# Tuning a minibinder against a Deinococcus DUF7352 protein

Target, a DUF7352 domain-containing protein from Deinococcus (possibly one domain of it): MTRDIIFKYPLQHGPDGTVLTLPHGAQPVHAGLQRTGPQLWIRHVDSRQGPTDVRTFRIVATGEVFPVDAGHIATYFSGDLVWHVIELTRPKAPARPSSGWLS

Starting minibinder, 94 residues: MEKLLKEFIFEGKKFKIVLKIYEFENGNYQLELFVYDKNGELIDNGSVMSPNLEKILKVAESYKKTAKEVVDMPYEEAEQKIYEIQIEAQKALQ

The site spans target strands carrying F7, Y9 and P10, plus loops around R35 and G50. The binder lays its sheet over F7, runs its second helix from R35 past P10, and reaches G50 with a loop.

All structures and binding effects here are computed predictions, not measurements. Each step makes its swaps in the parent, the best design so far, and is compared with it.

## Helix 2 and the edges of the sheet

Step 1, P51V+E79S, is expected to give a much weaker binder. E79, on helix 2, forms a salt bridge with the target's R35 and rests against T36, while the binder's loop residue P51 only grazes target T52. Serine lacks glutamate's charge and reach, a plausible cost, but the variant cannot be placed reliably on the target.

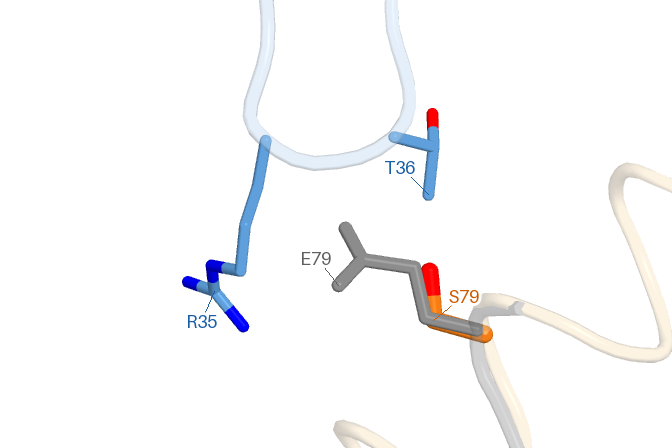
E79S beside target R35 and T36, overlaid on the parent's pose, with the old side chain gray, the new one orange and target residues blue. The close-ups each come from a single predicted structure, whose polar contacts are dashed; the text goes by what most predictions agree on, which may be fewer bonds.

With Y22P+N26F, a much weaker binder is expected, and no trustworthy complex emerges. The binder's loop residue N26 hydrogen bonds to the backbone of target Q49 and G50, which a phenylalanine side chain cannot do. Y22 has no steady contact, but proline there could distort strand 2.

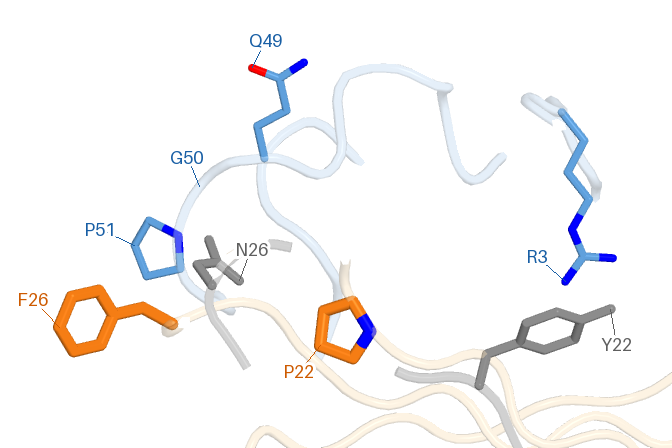
N26F and Y22P on the parent's pose, with target R3, Q49, G50 and P51.

E76D+E79K is also expected to bind far more weakly, with its placement uncertain. Both helix positions lie near target R35, which E76 merely brushes. Lysine at 79 would turn the salt bridge into a meeting of positive charges, probably the larger disturbance.

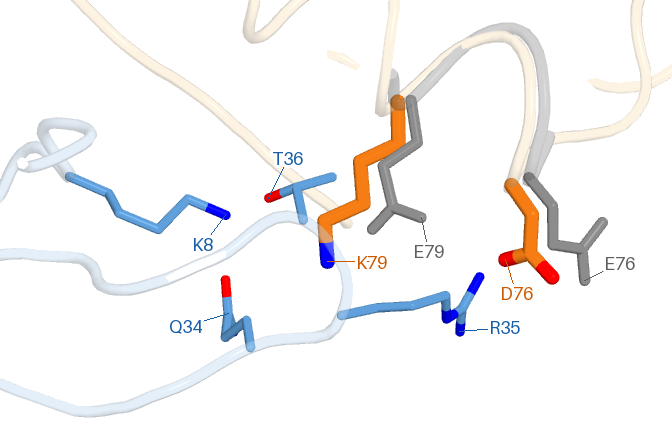
E79K and E76D on the parent's pose, with target K8, Q34, R35 and T36.

Step 4 makes N45Q+L93F, and the expectation is a much weaker binder. On strand 4, N45 lies against target F7 and hydrogen bonds to the backbone of K8. Glutamine's extra carbon might misplace that amide, while L93, which skims target T21 from the end of helix 2, gains bulk. Without a dependable structure, either could be responsible.

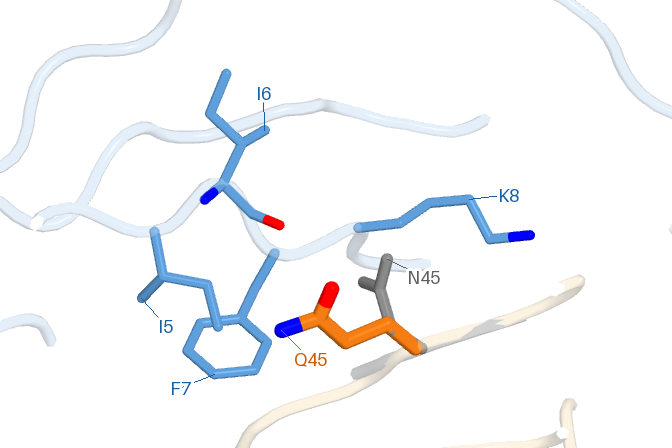
N45Q on the parent's pose, alongside target I5 through K8.

## The helix over target P10

N26D+Q90Y is expected to be a far weaker binder. The binder's Q90 sits against target P10 and L20 and hydrogen bonds to the P10 backbone, a geometry tyrosine is unlikely to reproduce. Aspartate at 26 also gives up asparagine's hydrogen bond donor. These are inferences, since the variant has no reliable pose.

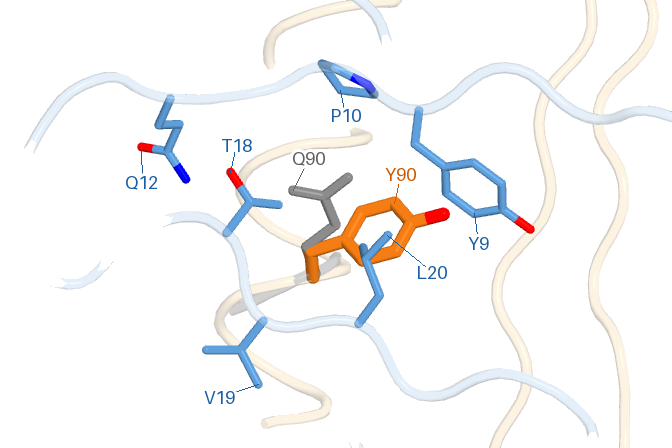
Q90Y on the parent's pose, among target Y9, P10, Q12 and L20.

For E25K+Q90I, binding is again expected to be much weaker, with no clear placement. The binder's loop residue E25 hardly reaches target Q49. Isoleucine at 90 could still pack, but its side chain cannot hydrogen bond, so both replacements of Q90 fit a need for its amide.

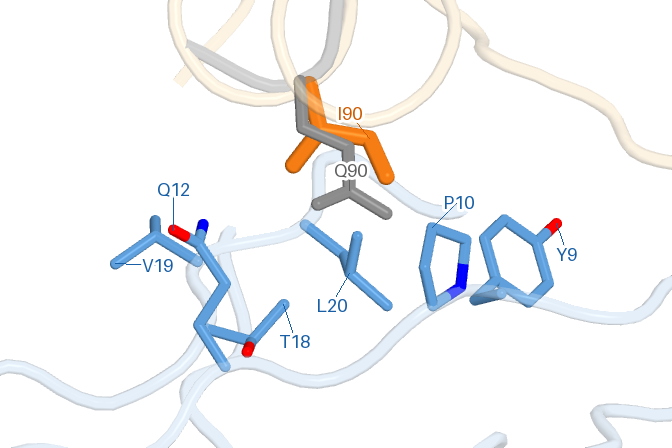
Q90I on the parent's pose, near target P10, V19 and L20.

Step 7, E76W+Q86Y, yields what is expected to be a much weaker binder. In the parent, Q86 leans on target P10 and E76 sits at the fringe by target R35. Large rings may crowd this helix face, though the complex is too uncertain to show it.

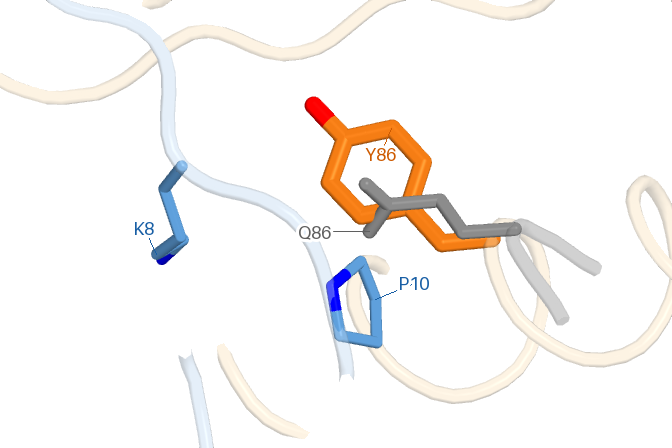
Q86Y with target K8 and P10.

## Strand 4 and the loop between strands 2 and 3

S47T+L93F is expected to weaken binding greatly. S47, on strand 4, touches target F7 and hydrogen bonds to Y9. Threonine keeps the hydroxyl but adds a methyl that may not fit. No reliable pose results, and because L93F is present, as in step 4, threonine cannot be singled out.

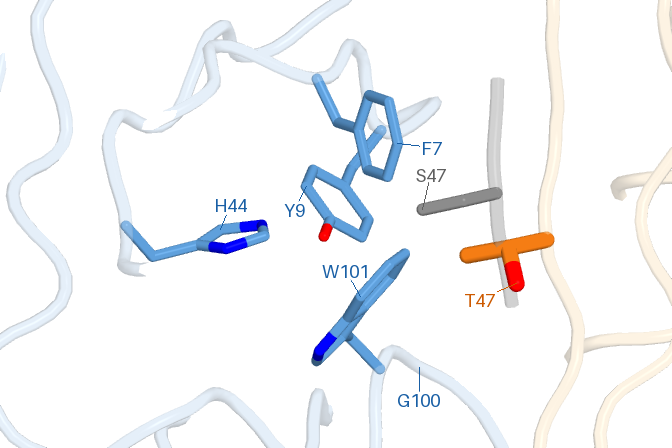
S47T with target F7, Y9 and H44.

A much weaker binder is likewise expected from N26H+D44T. Threonine removes the charge behind the salt bridge from D44, on strand 4, to target K8. Histidine may not match N26's fit to the backbone of target Q49 and G50. The bound arrangement is unresolved.

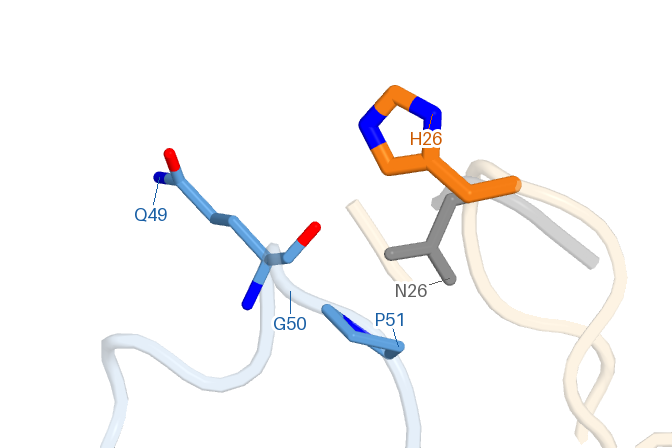
N26H on the parent's pose, beside target Q49, G50 and P51.

Step 10, N26K+N28E, is expected to give a weaker binder. Both asparagines hydrogen bond to the target backbone around G50. Afterwards K26 has no lasting contact, and E28, on strand 3, lies against target T52 instead. The binder's Y22 picks up target R48, but short amides seem better suited to this exposed backbone than long charged side chains.

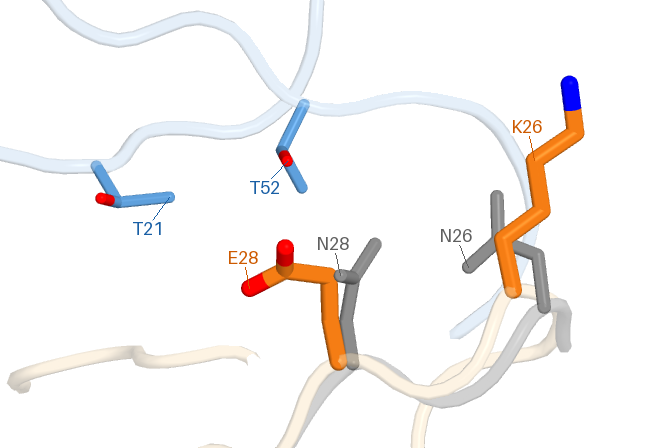
N28E and N26K with target T21 and T52, the parent overlaid on the new pose.

## The helix facing target R35

E79Q+L93F is expected to be a far weaker binder, and it finds no convincing pose. Glutamine keeps E79's size but loses the charge that pairs with target R35. That would be a neat test of the salt bridge, except that L93F again confounds it.

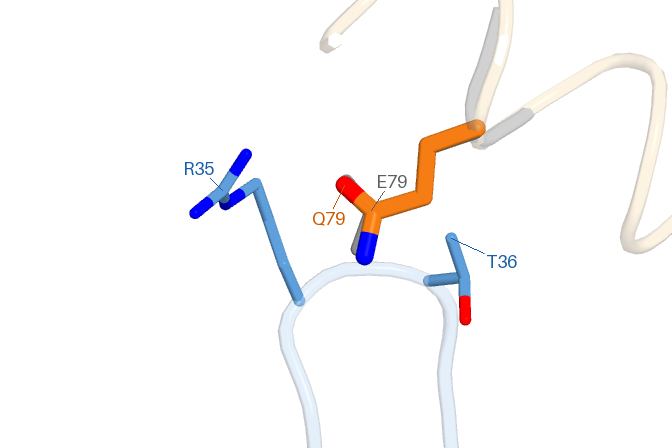
E79Q on the parent's pose, next to target R35 and T36.

With E79Q+Y83L, much weaker binding is expected as well. Besides losing that charge, the helix loses the Y83 ring, which spans target P10 and T36. Leucine probably covers less of that surface, though there is no dependable complex to inspect.

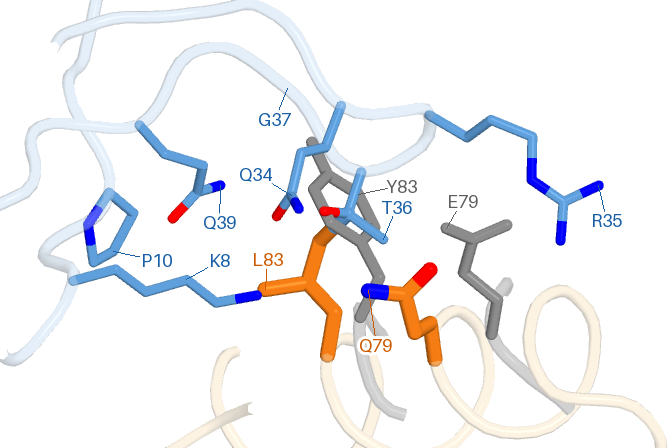
Y83L and E79Q with target P10, R35, T36, G37 and Q39.

Step 13 introduces E76M+K91V and is expected to give a much weaker binder. M76 now rests on target R35, while V91, further along the helix, only grazes target Q12, as the lysine did. Elsewhere, the binder's N45 and S47 lose hydrogen bonds while E2 and Y83 gain them. These mixed changes don't explain so large a drop.

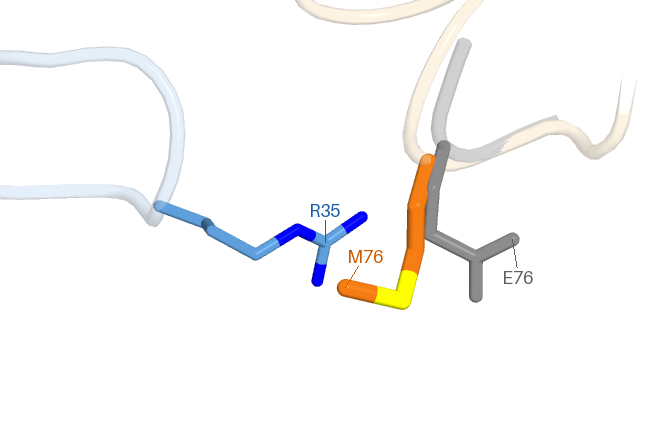
E76M beside target R35.

From Y22R+E76Y, a weaker binder is expected. Neither new side chain gains much: R22 just reaches target D46, and Y76 stays marginal to target R35. The binder's Q90 stops packing against target P10, and F34 leaves target I5, suggesting a small shift in seating, but the cause is unclear.

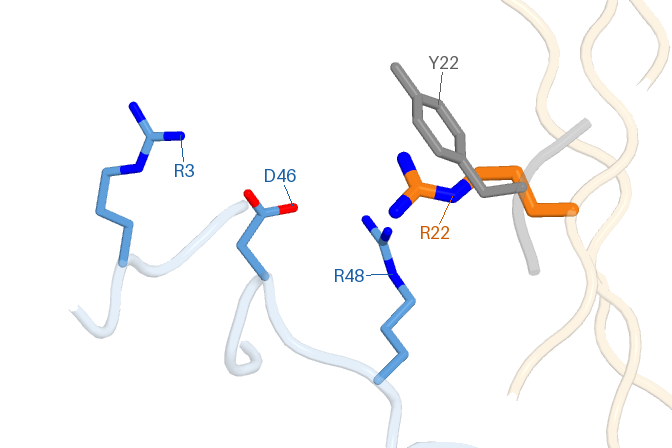
Y22R with target R3, D46 and R48.

## Sheet and helix around target F7 to Q12

Step 15, S47A+A78L, is expected to give a stronger binder. A47 keeps the contact with target F7 and gives up the hydrogen bond to Y9, so that bond appears dispensable. A small nonpolar group may suit these aromatic neighbors. L78 has no steady target contact but could stabilize helix 2, so the credit cannot be divided. The binder's E2 also gains a hydrogen bond to target Q49. Both swaps enter the parent.

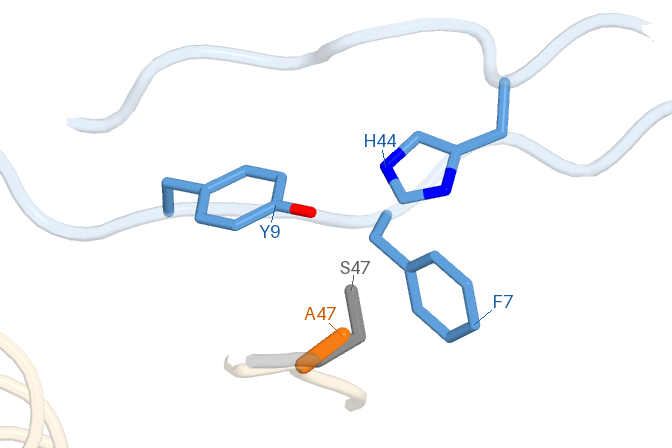
S47A with target F7, Y9 and H44.

Adding F34Y+Q80K is expected to make a stronger binder again. On strand 3, the parent's F34 touches only target F7, whereas Y34 reaches I5 too. Helix position 80 remains peripheral to target T36. Meanwhile A47 settles against target Y9, and Y83 gains a hydrogen bond to the backbone of target P38. Closer seating may explain the gain, with neither swap isolated. This becomes the parent.

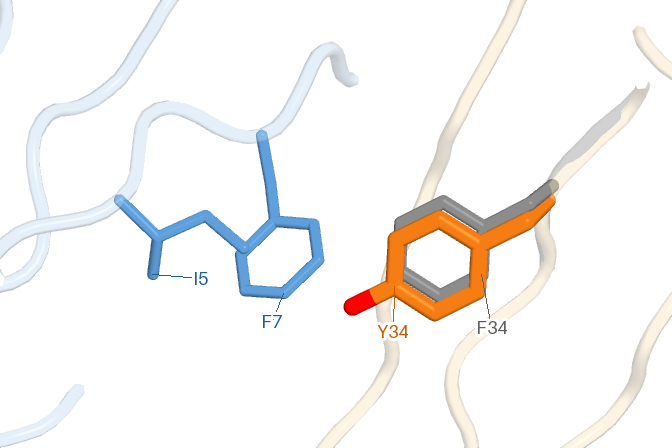
F34Y with target I5 and F7.

A47V+I87L is expected to be a much weaker binder than this parent. On the helix, L87 adds target L11 to isoleucine's contacts with P10 and Q12. However, V47 loses target Y9, and the binder's N45 loses its backbone hydrogen bond, by now made to target I6. Valine is branched like the threonine of step 8 and may wedge the sheet away.

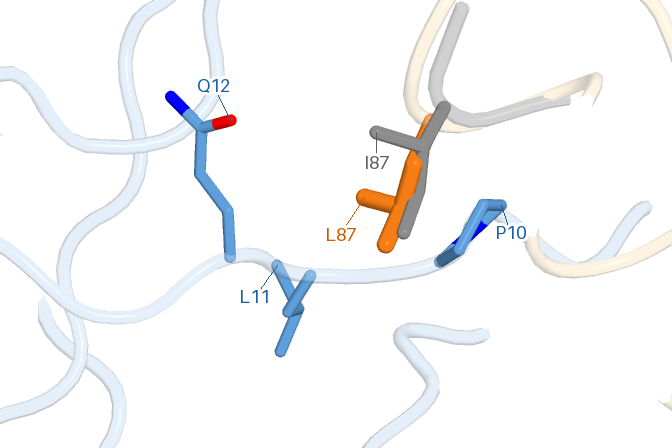
I87L with target P10, L11 and Q12.

For E32F+Y83R, the expectation is a weaker binder. E32, on strand 3, touches target F7 and forms a salt bridge with R48, while Y83 nestles among target P10, T36, G37 and Q39. The variant binds in a different pose, with F32 against target H13 and G14, and R83 near the like-charged target R35. Lost pairing and new repulsion could both contribute.

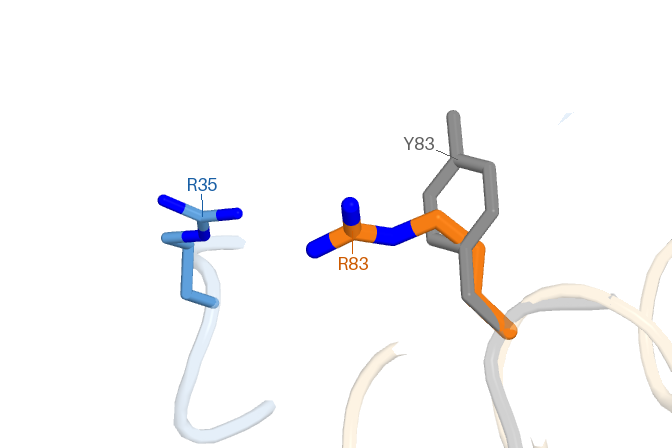
Y83R near target R35, with the parent overlaid on the new pose.

## The whole interface

The best design comes from step 16 and carries S47A+A78L+F34Y+Q80K. It is expected to be a much stronger binder than the start, and its interface is predicted with confidence.

Final sequence: MEKLLKEFIFEGKKFKIVLKIYEFENGNYQLELYVYDKNGELIDNGAVMSPNLEKILKVAESYKKTAKEVVDMPYEELEKKIYEIQIEAQKALQ

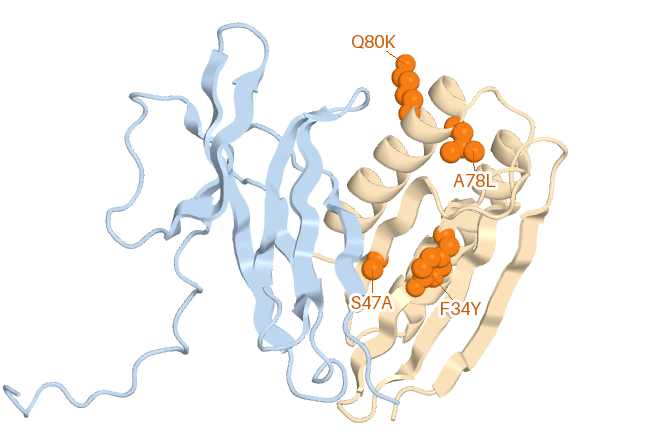
The final complex, target pale blue and binder pale orange, with the side chains from F34Y, S47A, A78L and Q80K as orange spheres.

Because every step pairs swaps, preferences at single positions are inferences. On the binder's sheet, the predictions favor a small, unbranched alanine at 47 against target F7 and Y9, and tyrosine at 34 over target I5 and F7. They favor keeping amides at 26, 45 and 90 to bond with the target's backbone, and acids at 32, 44 and 79 opposite target R48, K8 and R35, respectively.

On helix 2, they favor Y83 for both packing and backbone hydrogen bonds, with Q86 and I87 around target P10. E76 is worth keeping too, since it ends up in a salt bridge with target R35. The things to avoid are branching at 47, positive charge facing target R35, proline in strand 2, and large rings in place of the polar residues at 26, 76, 86 and 90.